# A helical minibinder for a DUF1697 domain-containing protein

A tyrosine on a helix of the target, a DUF1697 domain-containing protein, stands out in a site otherwise rich in polar side chains and glycines. Every verdict on binding here, like every structure, comes from computation rather than experiment.

Target sequence: MIPFISLIRGINVGGHKKITNDALRALYEGLGFEKVQIYIQSGNVVFQSIESDTLLMESKIEAEIQRVFGFSVRVFLRTAQEWASILNNNPFLKNRNEDETKLHVTFISEIPAEIAMKEWGKVKDPLDEAVVVGREIFIFCPNGYGRTKFSNNFLEKKLKVAATTRNWKTIQKLAEMATQIIGTSEKHAIY

Starting 65-residue binder: MDKDEAEDLIERLEILLQDMEPPNYELKQSAGNSKAYELYKEFNKLFKEFKKPVDKMIRILLKMI

Each candidate was made from the best design so far, called the parent, and compared with it.

## 1. Arg12→Lys

Arg12→Lys improved predicted binding and was carried forward. On the binder's first helix, lysine kept arginine's hydrogen bonds to the backbone of target Gly146 and Thr148 and its packing against Arg147. Added packing on target Gly146 suggests a closer fit, although binder Gln18 lost its hydrogen bond to target Arg166.

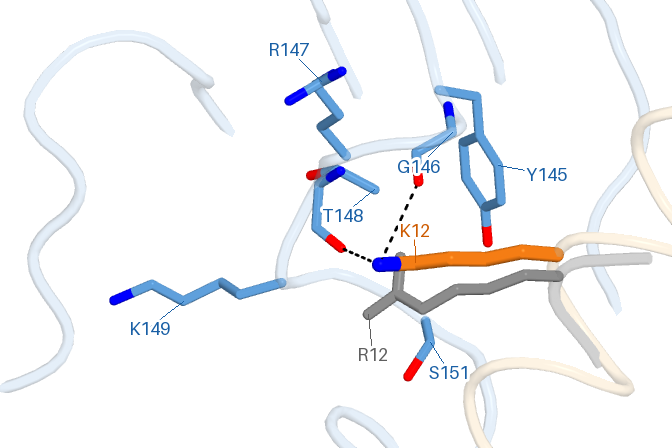
Arg12→Lys beside target Gly146, Arg147 and Thr148, with the old side chain gray, the new one orange and the target blue. In every panel, a dashed line is a polar contact in that particular model; the text goes by what most predictions agree on, which may be fewer bonds.

## 2. Gln18→Glu

With Gln18→Glu installed, the candidate was predicted to be an inferior binder. Glutamine had rested against target Ser42. The substitution added charge with little change in shape, but the complex could not be modelled reliably, leaving the cause unclear.

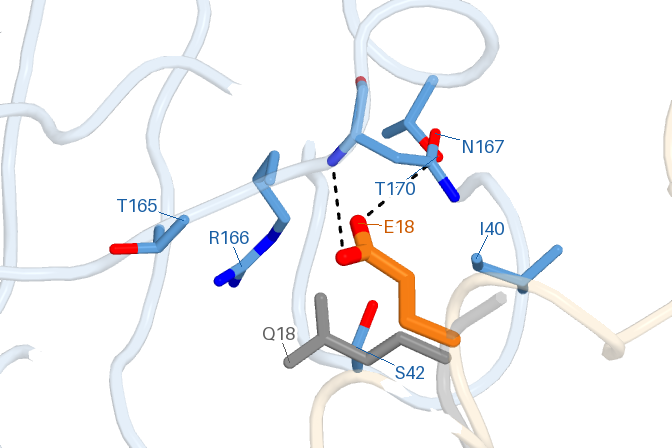
Gln18→Glu near target Ser42, Arg166 and Asn167.

## 3. Asp8→Ser, Asp55→His, Arg59→Gln

For predicted binding, Asp8→Ser, Asp55→His and Arg59→Gln were jointly detrimental. Asp8 had hydrogen-bonded to target Ser151 and Asp55, on the second helix, to the backbone of target Gly14, whose loop Arg59 only grazed. Removing both carboxylates may have cost those bonds, but no dependable pose emerged.

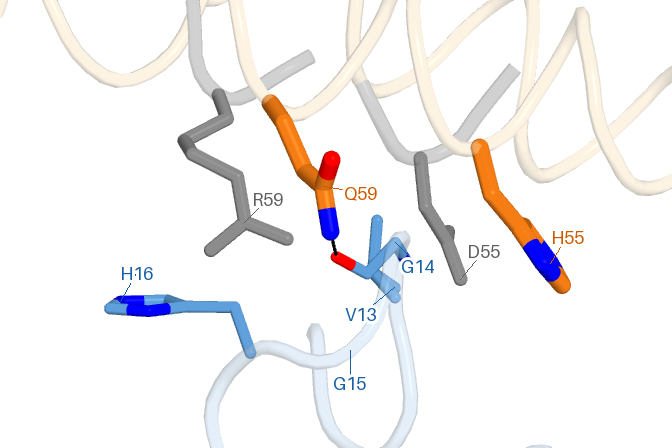
Asp55→His and Arg59→Gln by target Gly14, Gly15 and His16.

## 4. Lys51→Leu

Lys51→Leu weakened predicted binding relative to the parent. Lysine had donated a hydrogen bond to the backbone of target Asn12, which leucine's side chain cannot do. The position may prefer a polar residue, though this candidate's placement was uncertain.

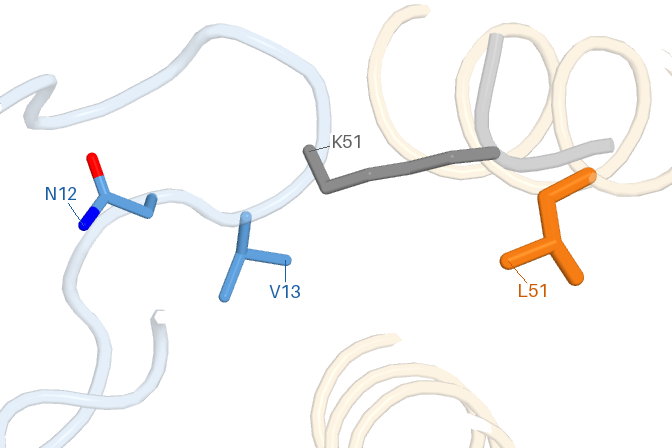
Lys51→Leu near target Asn12 and Val13.

## 5. Glu11→Arg, Gln18→Asp, Arg59→Ala

Carrying Glu11→Arg, Gln18→Asp and Arg59→Ala, the candidate was expected to bind less well. Glu11 had formed a salt bridge with target Arg9 and hydrogen bonds to the backbone of target Asn152 and Asn153. Arginine would plausibly repel Arg9, but with an unresolved pose and two other substitutions, it cannot be singled out.

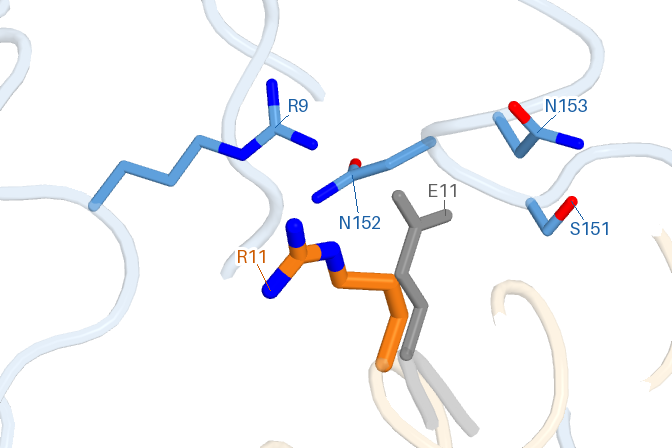
Glu11→Arg near target Arg9, Asn152 and Asn153.

## 6. Ile15→Met, Gln18→Glu, Asp55→Asn

Together, Ile15→Met, Gln18→Glu and Asp55→Asn were beneficial for predicted binding, and all were retained. Isoleucine had packed against target Tyr145 and Thr165; the longer methionine also reached His104 and Arg166. Glu18 hydrogen-bonded to target Ser42, while Asn55 lacked aspartate's hold on target Gly14.

The pose shifted too, with binder Glu7 gaining a salt bridge and Glu11 losing its bonds to the target backbone. Gln18→Glu had been unfavorable alone, so its companions presumably offset or altered its effect.

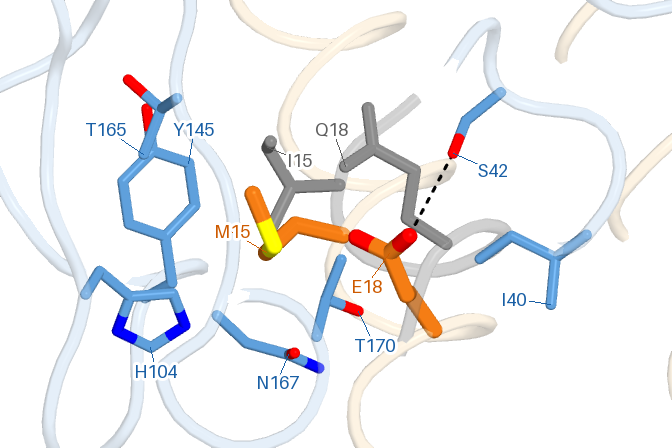
Ile15→Met and Gln18→Glu among target Ser42, His104, Tyr145 and Thr165.

## 7. Glu7→Asn, Asp8→Ala

Glu7→Asn with Asp8→Ala greatly weakened predicted binding. Both acids had hydrogen-bonded to target Asn153, with Glu7 also pairing with target Arg9 and Asp8 bonding to target Ser151. Disrupting this polar network is a plausible cause, although no trustworthy pose was obtained.

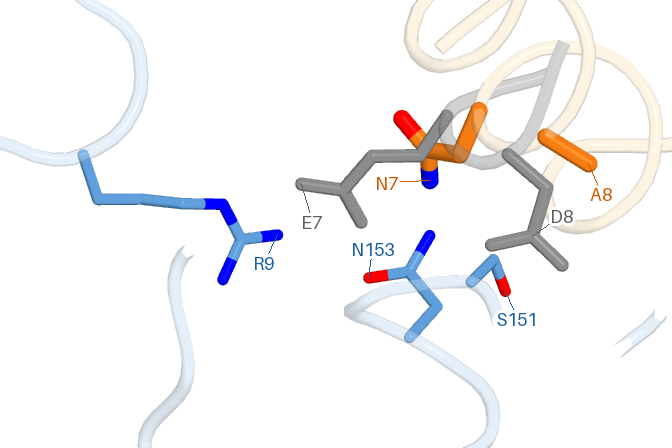
Glu7→Asn and Asp8→Ala beside target Arg9, Ser151 and Asn153.

## 8. Leu62→Arg

With Leu62→Arg in place, the binder was predicted to be inferior. Leucine had lain against target Val13 and His16, whereas arginine touched only His16, suggesting that charge suits this patch poorly. Elsewhere, binder Glu7 lost its salt bridge and Glu11 regained its bonds to the target backbone.

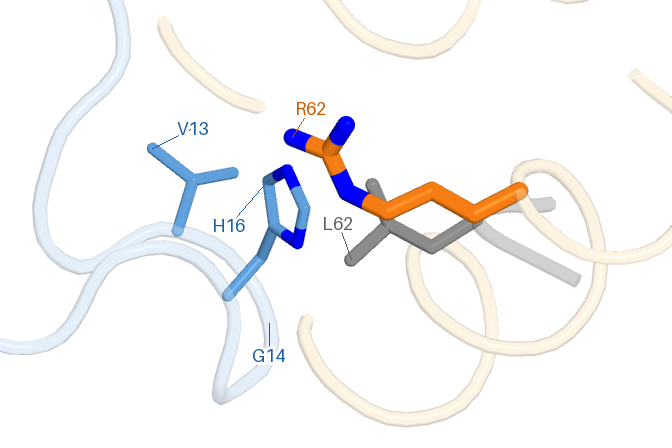
Leu62→Arg by target Val13 and His16.

## 9. Pro22→Val

For predicted binding, Pro22→Val was beneficial, and it was kept. Proline had made no lasting target contact, while valine packed against target Lys169. Valine also restores a backbone NH, which may help the first helix. Other contacts rearranged: binder Glu18 gained a hydrogen bond to target Thr170, Glu11 recovered its bonds to the target backbone, and Glu7 lost its salt bridge.

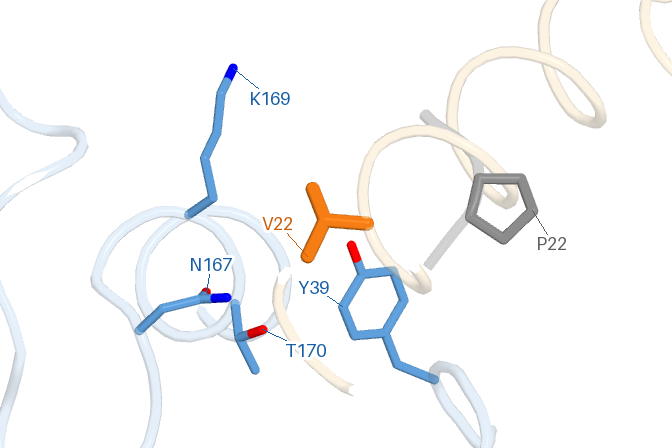
Pro22→Val near target Lys169 and Thr170, with the old binder superimposed on the new pose.

## 10. Glu11→Asp, Lys12→Tyr, Met15→Ile

Glu11→Asp, Lys12→Tyr and Met15→Ile together lowered predicted binding. Asp11 preserved glutamate's polar contacts, but Tyr12 lost lysine's bonds to the target backbone, and Ile15 no longer reached target His104 or Arg166. Either loss may have outweighed a new salt bridge between binder Glu18 and target Arg166.

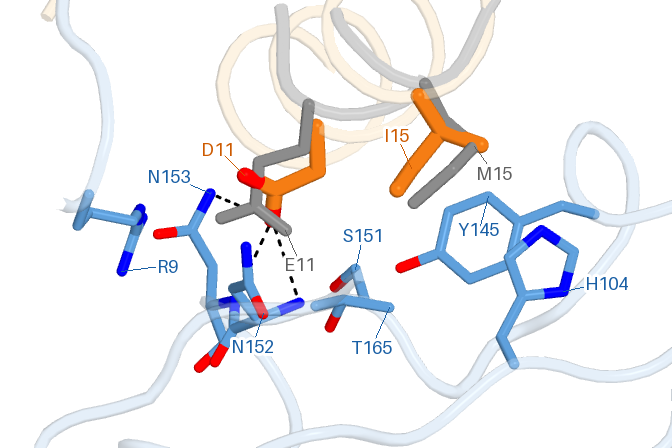
Glu11→Asp and Met15→Ile among target Arg9, His104, Tyr145 and Asn152.

## 11. Met15→Ile

With Met15→Ile alone, the candidate was predicted to be a far poorer binder. Packing again shrank to target Tyr145 and Thr165, and binder Glu11 lost its salt bridge to target Arg9. The shorter, β-branched isoleucine apparently filled this surface less well than flexible methionine.

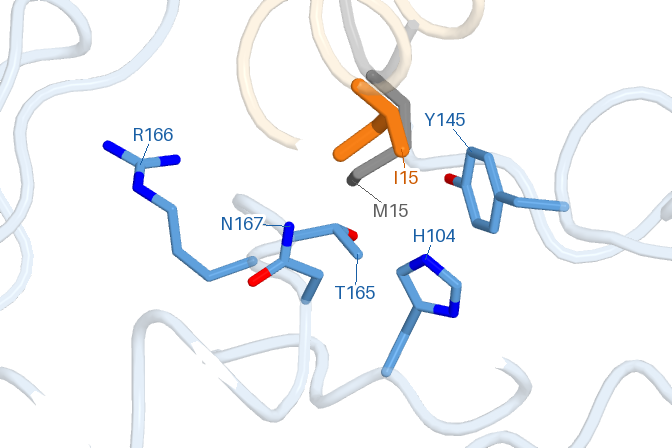
Met15→Ile among target His104, Tyr145, Thr165 and Arg166.

## 12. Glu11→Asp

Glu11→Asp by itself benefited predicted binding and joined the parent. Aspartate kept the salt bridge to target Arg9 and the bonds to the backbone of Asn152 and Asn153, adding packing on Ser151. The shorter acid may have seated the helix more snugly, since binder Asp8 gained a hydrogen bond to target Asn153 and binder Lys12 met target Tyr145.

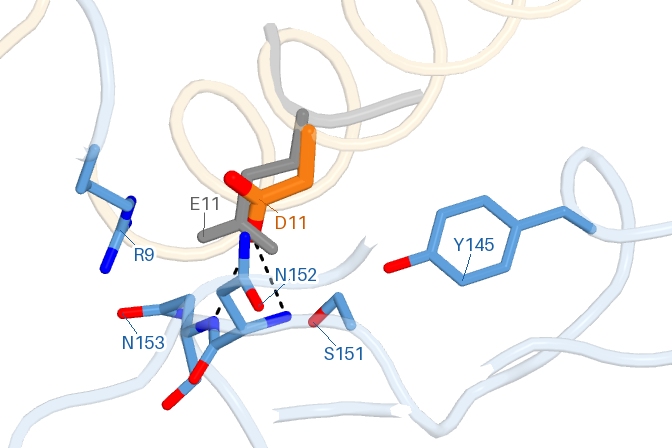
Glu11→Asp beside target Arg9, Ser151, Asn152 and Asn153.

## 13. Glu7→Pro, Lys12→Gly, Arg59→Glu

Glu7→Pro, Lys12→Gly and Arg59→Glu weakened modelled binding. Pro7 still touched target Asn153, but Gly12 gave up the bonds to target Gly146 and Thr148, and Glu59 only brushed target Gly14, where arginine had packed. Proline and glycine also tend to destabilize helices, which may have contributed.

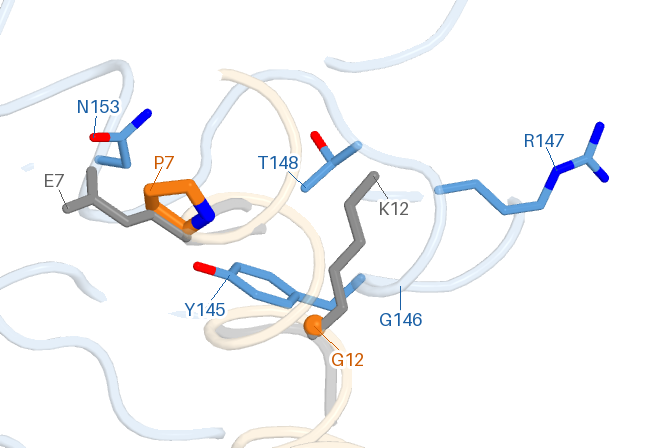
Glu7→Pro and Lys12→Gly near target Gly146, Thr148 and Asn153.

## 14. Tyr25→Ile, Glu26→Gln, Leu62→Phe

With Tyr25→Ile, Glu26→Gln and Leu62→Phe installed, the binder was computed to be inferior. Ile25 kept tyrosine's packing on target Tyr39 and Ile40 but lost Lys173, and position 26 remained marginal. Phe62 added target Val13 to its His16 contact, apparently too little to compensate.

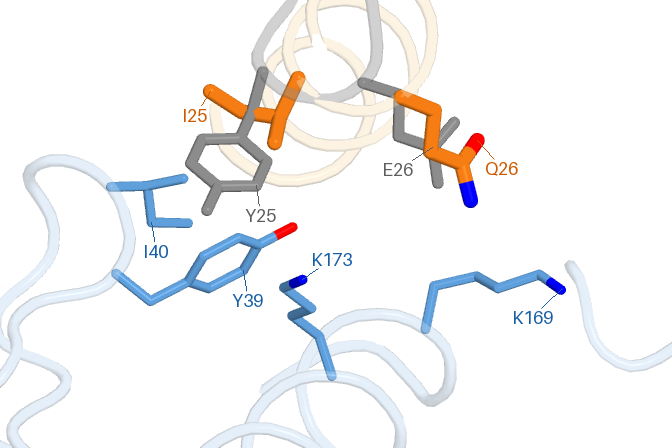
Tyr25→Ile and Glu26→Gln by target Tyr39, Ile40, Lys169 and Lys173.

## 15. Met15→Leu, Asp19→Ser

For predicted binding, Met15→Leu with Asp19→Ser was detrimental. Leucine touched the same target residues as methionine, while serine lost aspartate's hydrogen bond to target Asn167. That loss is the more visible explanation, but a poorer fit of leucine remains possible.

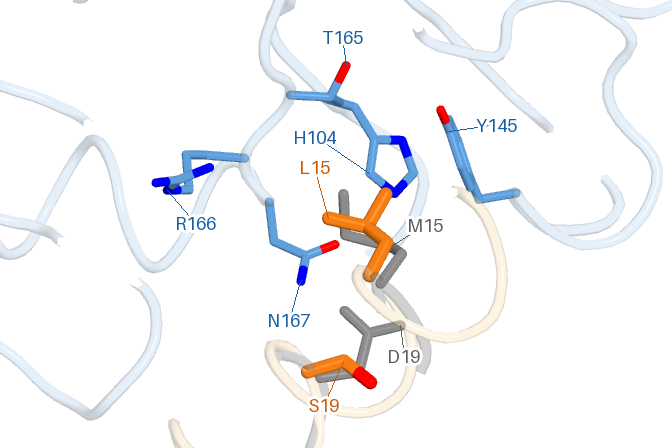
Met15→Leu and Asp19→Ser near target His104, Tyr145 and Asn167.

## 16. Glu7→Lys, Lys51→Glu

Glu7→Lys with Lys51→Glu improved predicted binding, and both were adopted. Position 7 lay against target Asn153 with either charge. Lys51 had by then no persistent target contact, whereas Glu51 hydrogen-bonded to target Gln41, and binder Glu21 gained a bond to that residue's backbone. These bonds may explain the gain, though neither substitution was tested alone.

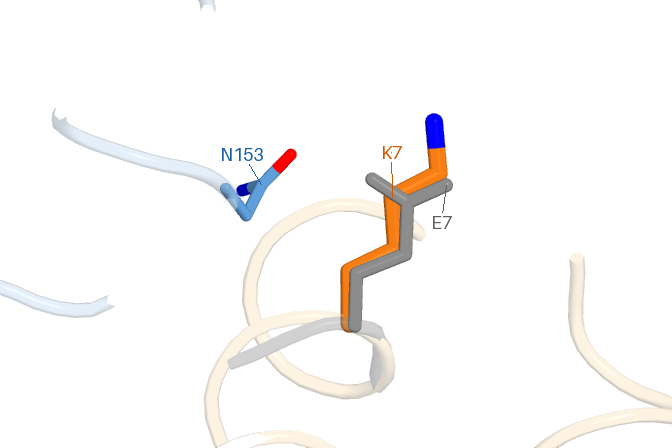
Glu7→Lys beside target Asn153.

## The resulting design

Candidate 16 was the best overall, with far better predicted binding than the start and a confidently modelled interface. It carried Glu7→Lys, Glu11→Asp, Arg12→Lys, Ile15→Met, Gln18→Glu, Pro22→Val, Lys51→Glu and Asp55→Asn.

Final sequence: MDKDEAKDLIDKLEMLLEDMEVPNYELKQSAGNSKAYELYKEFNKLFKEFEKPVNKMIRILLKMI

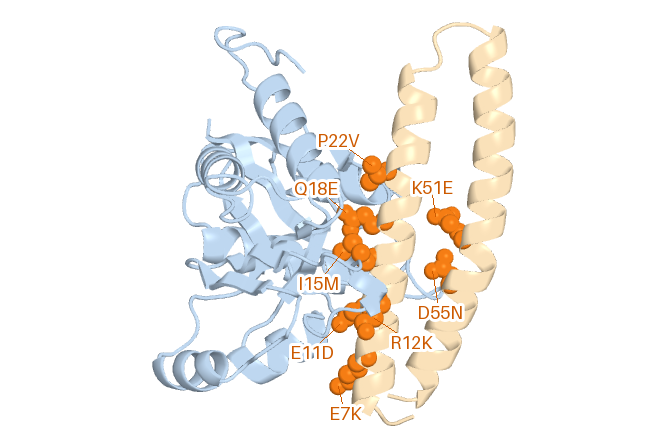
The final complex, with the target pale blue, the binder pale orange and the substituted side chains as orange spheres.

## What the predictions favor

The first helix carried most of the interface. Single substitutions favored a short acid at binder position 11 facing target Arg9, lysine at 12 bonding to the target backbone, a long, flexible methionine at 15 against target His104 and Tyr145, and valine over proline at 22.

Combined substitutions gave less direct support to Asp8 and Asp19 as hydrogen-bond partners, an aromatic Tyr25, and Glu51 facing target Gln41. The predictions argued against isoleucine at 15, leucine at 51 and arginine at 62 and, more tentatively, against a positive charge at 11 or helix-breaking residues at 7 and 12.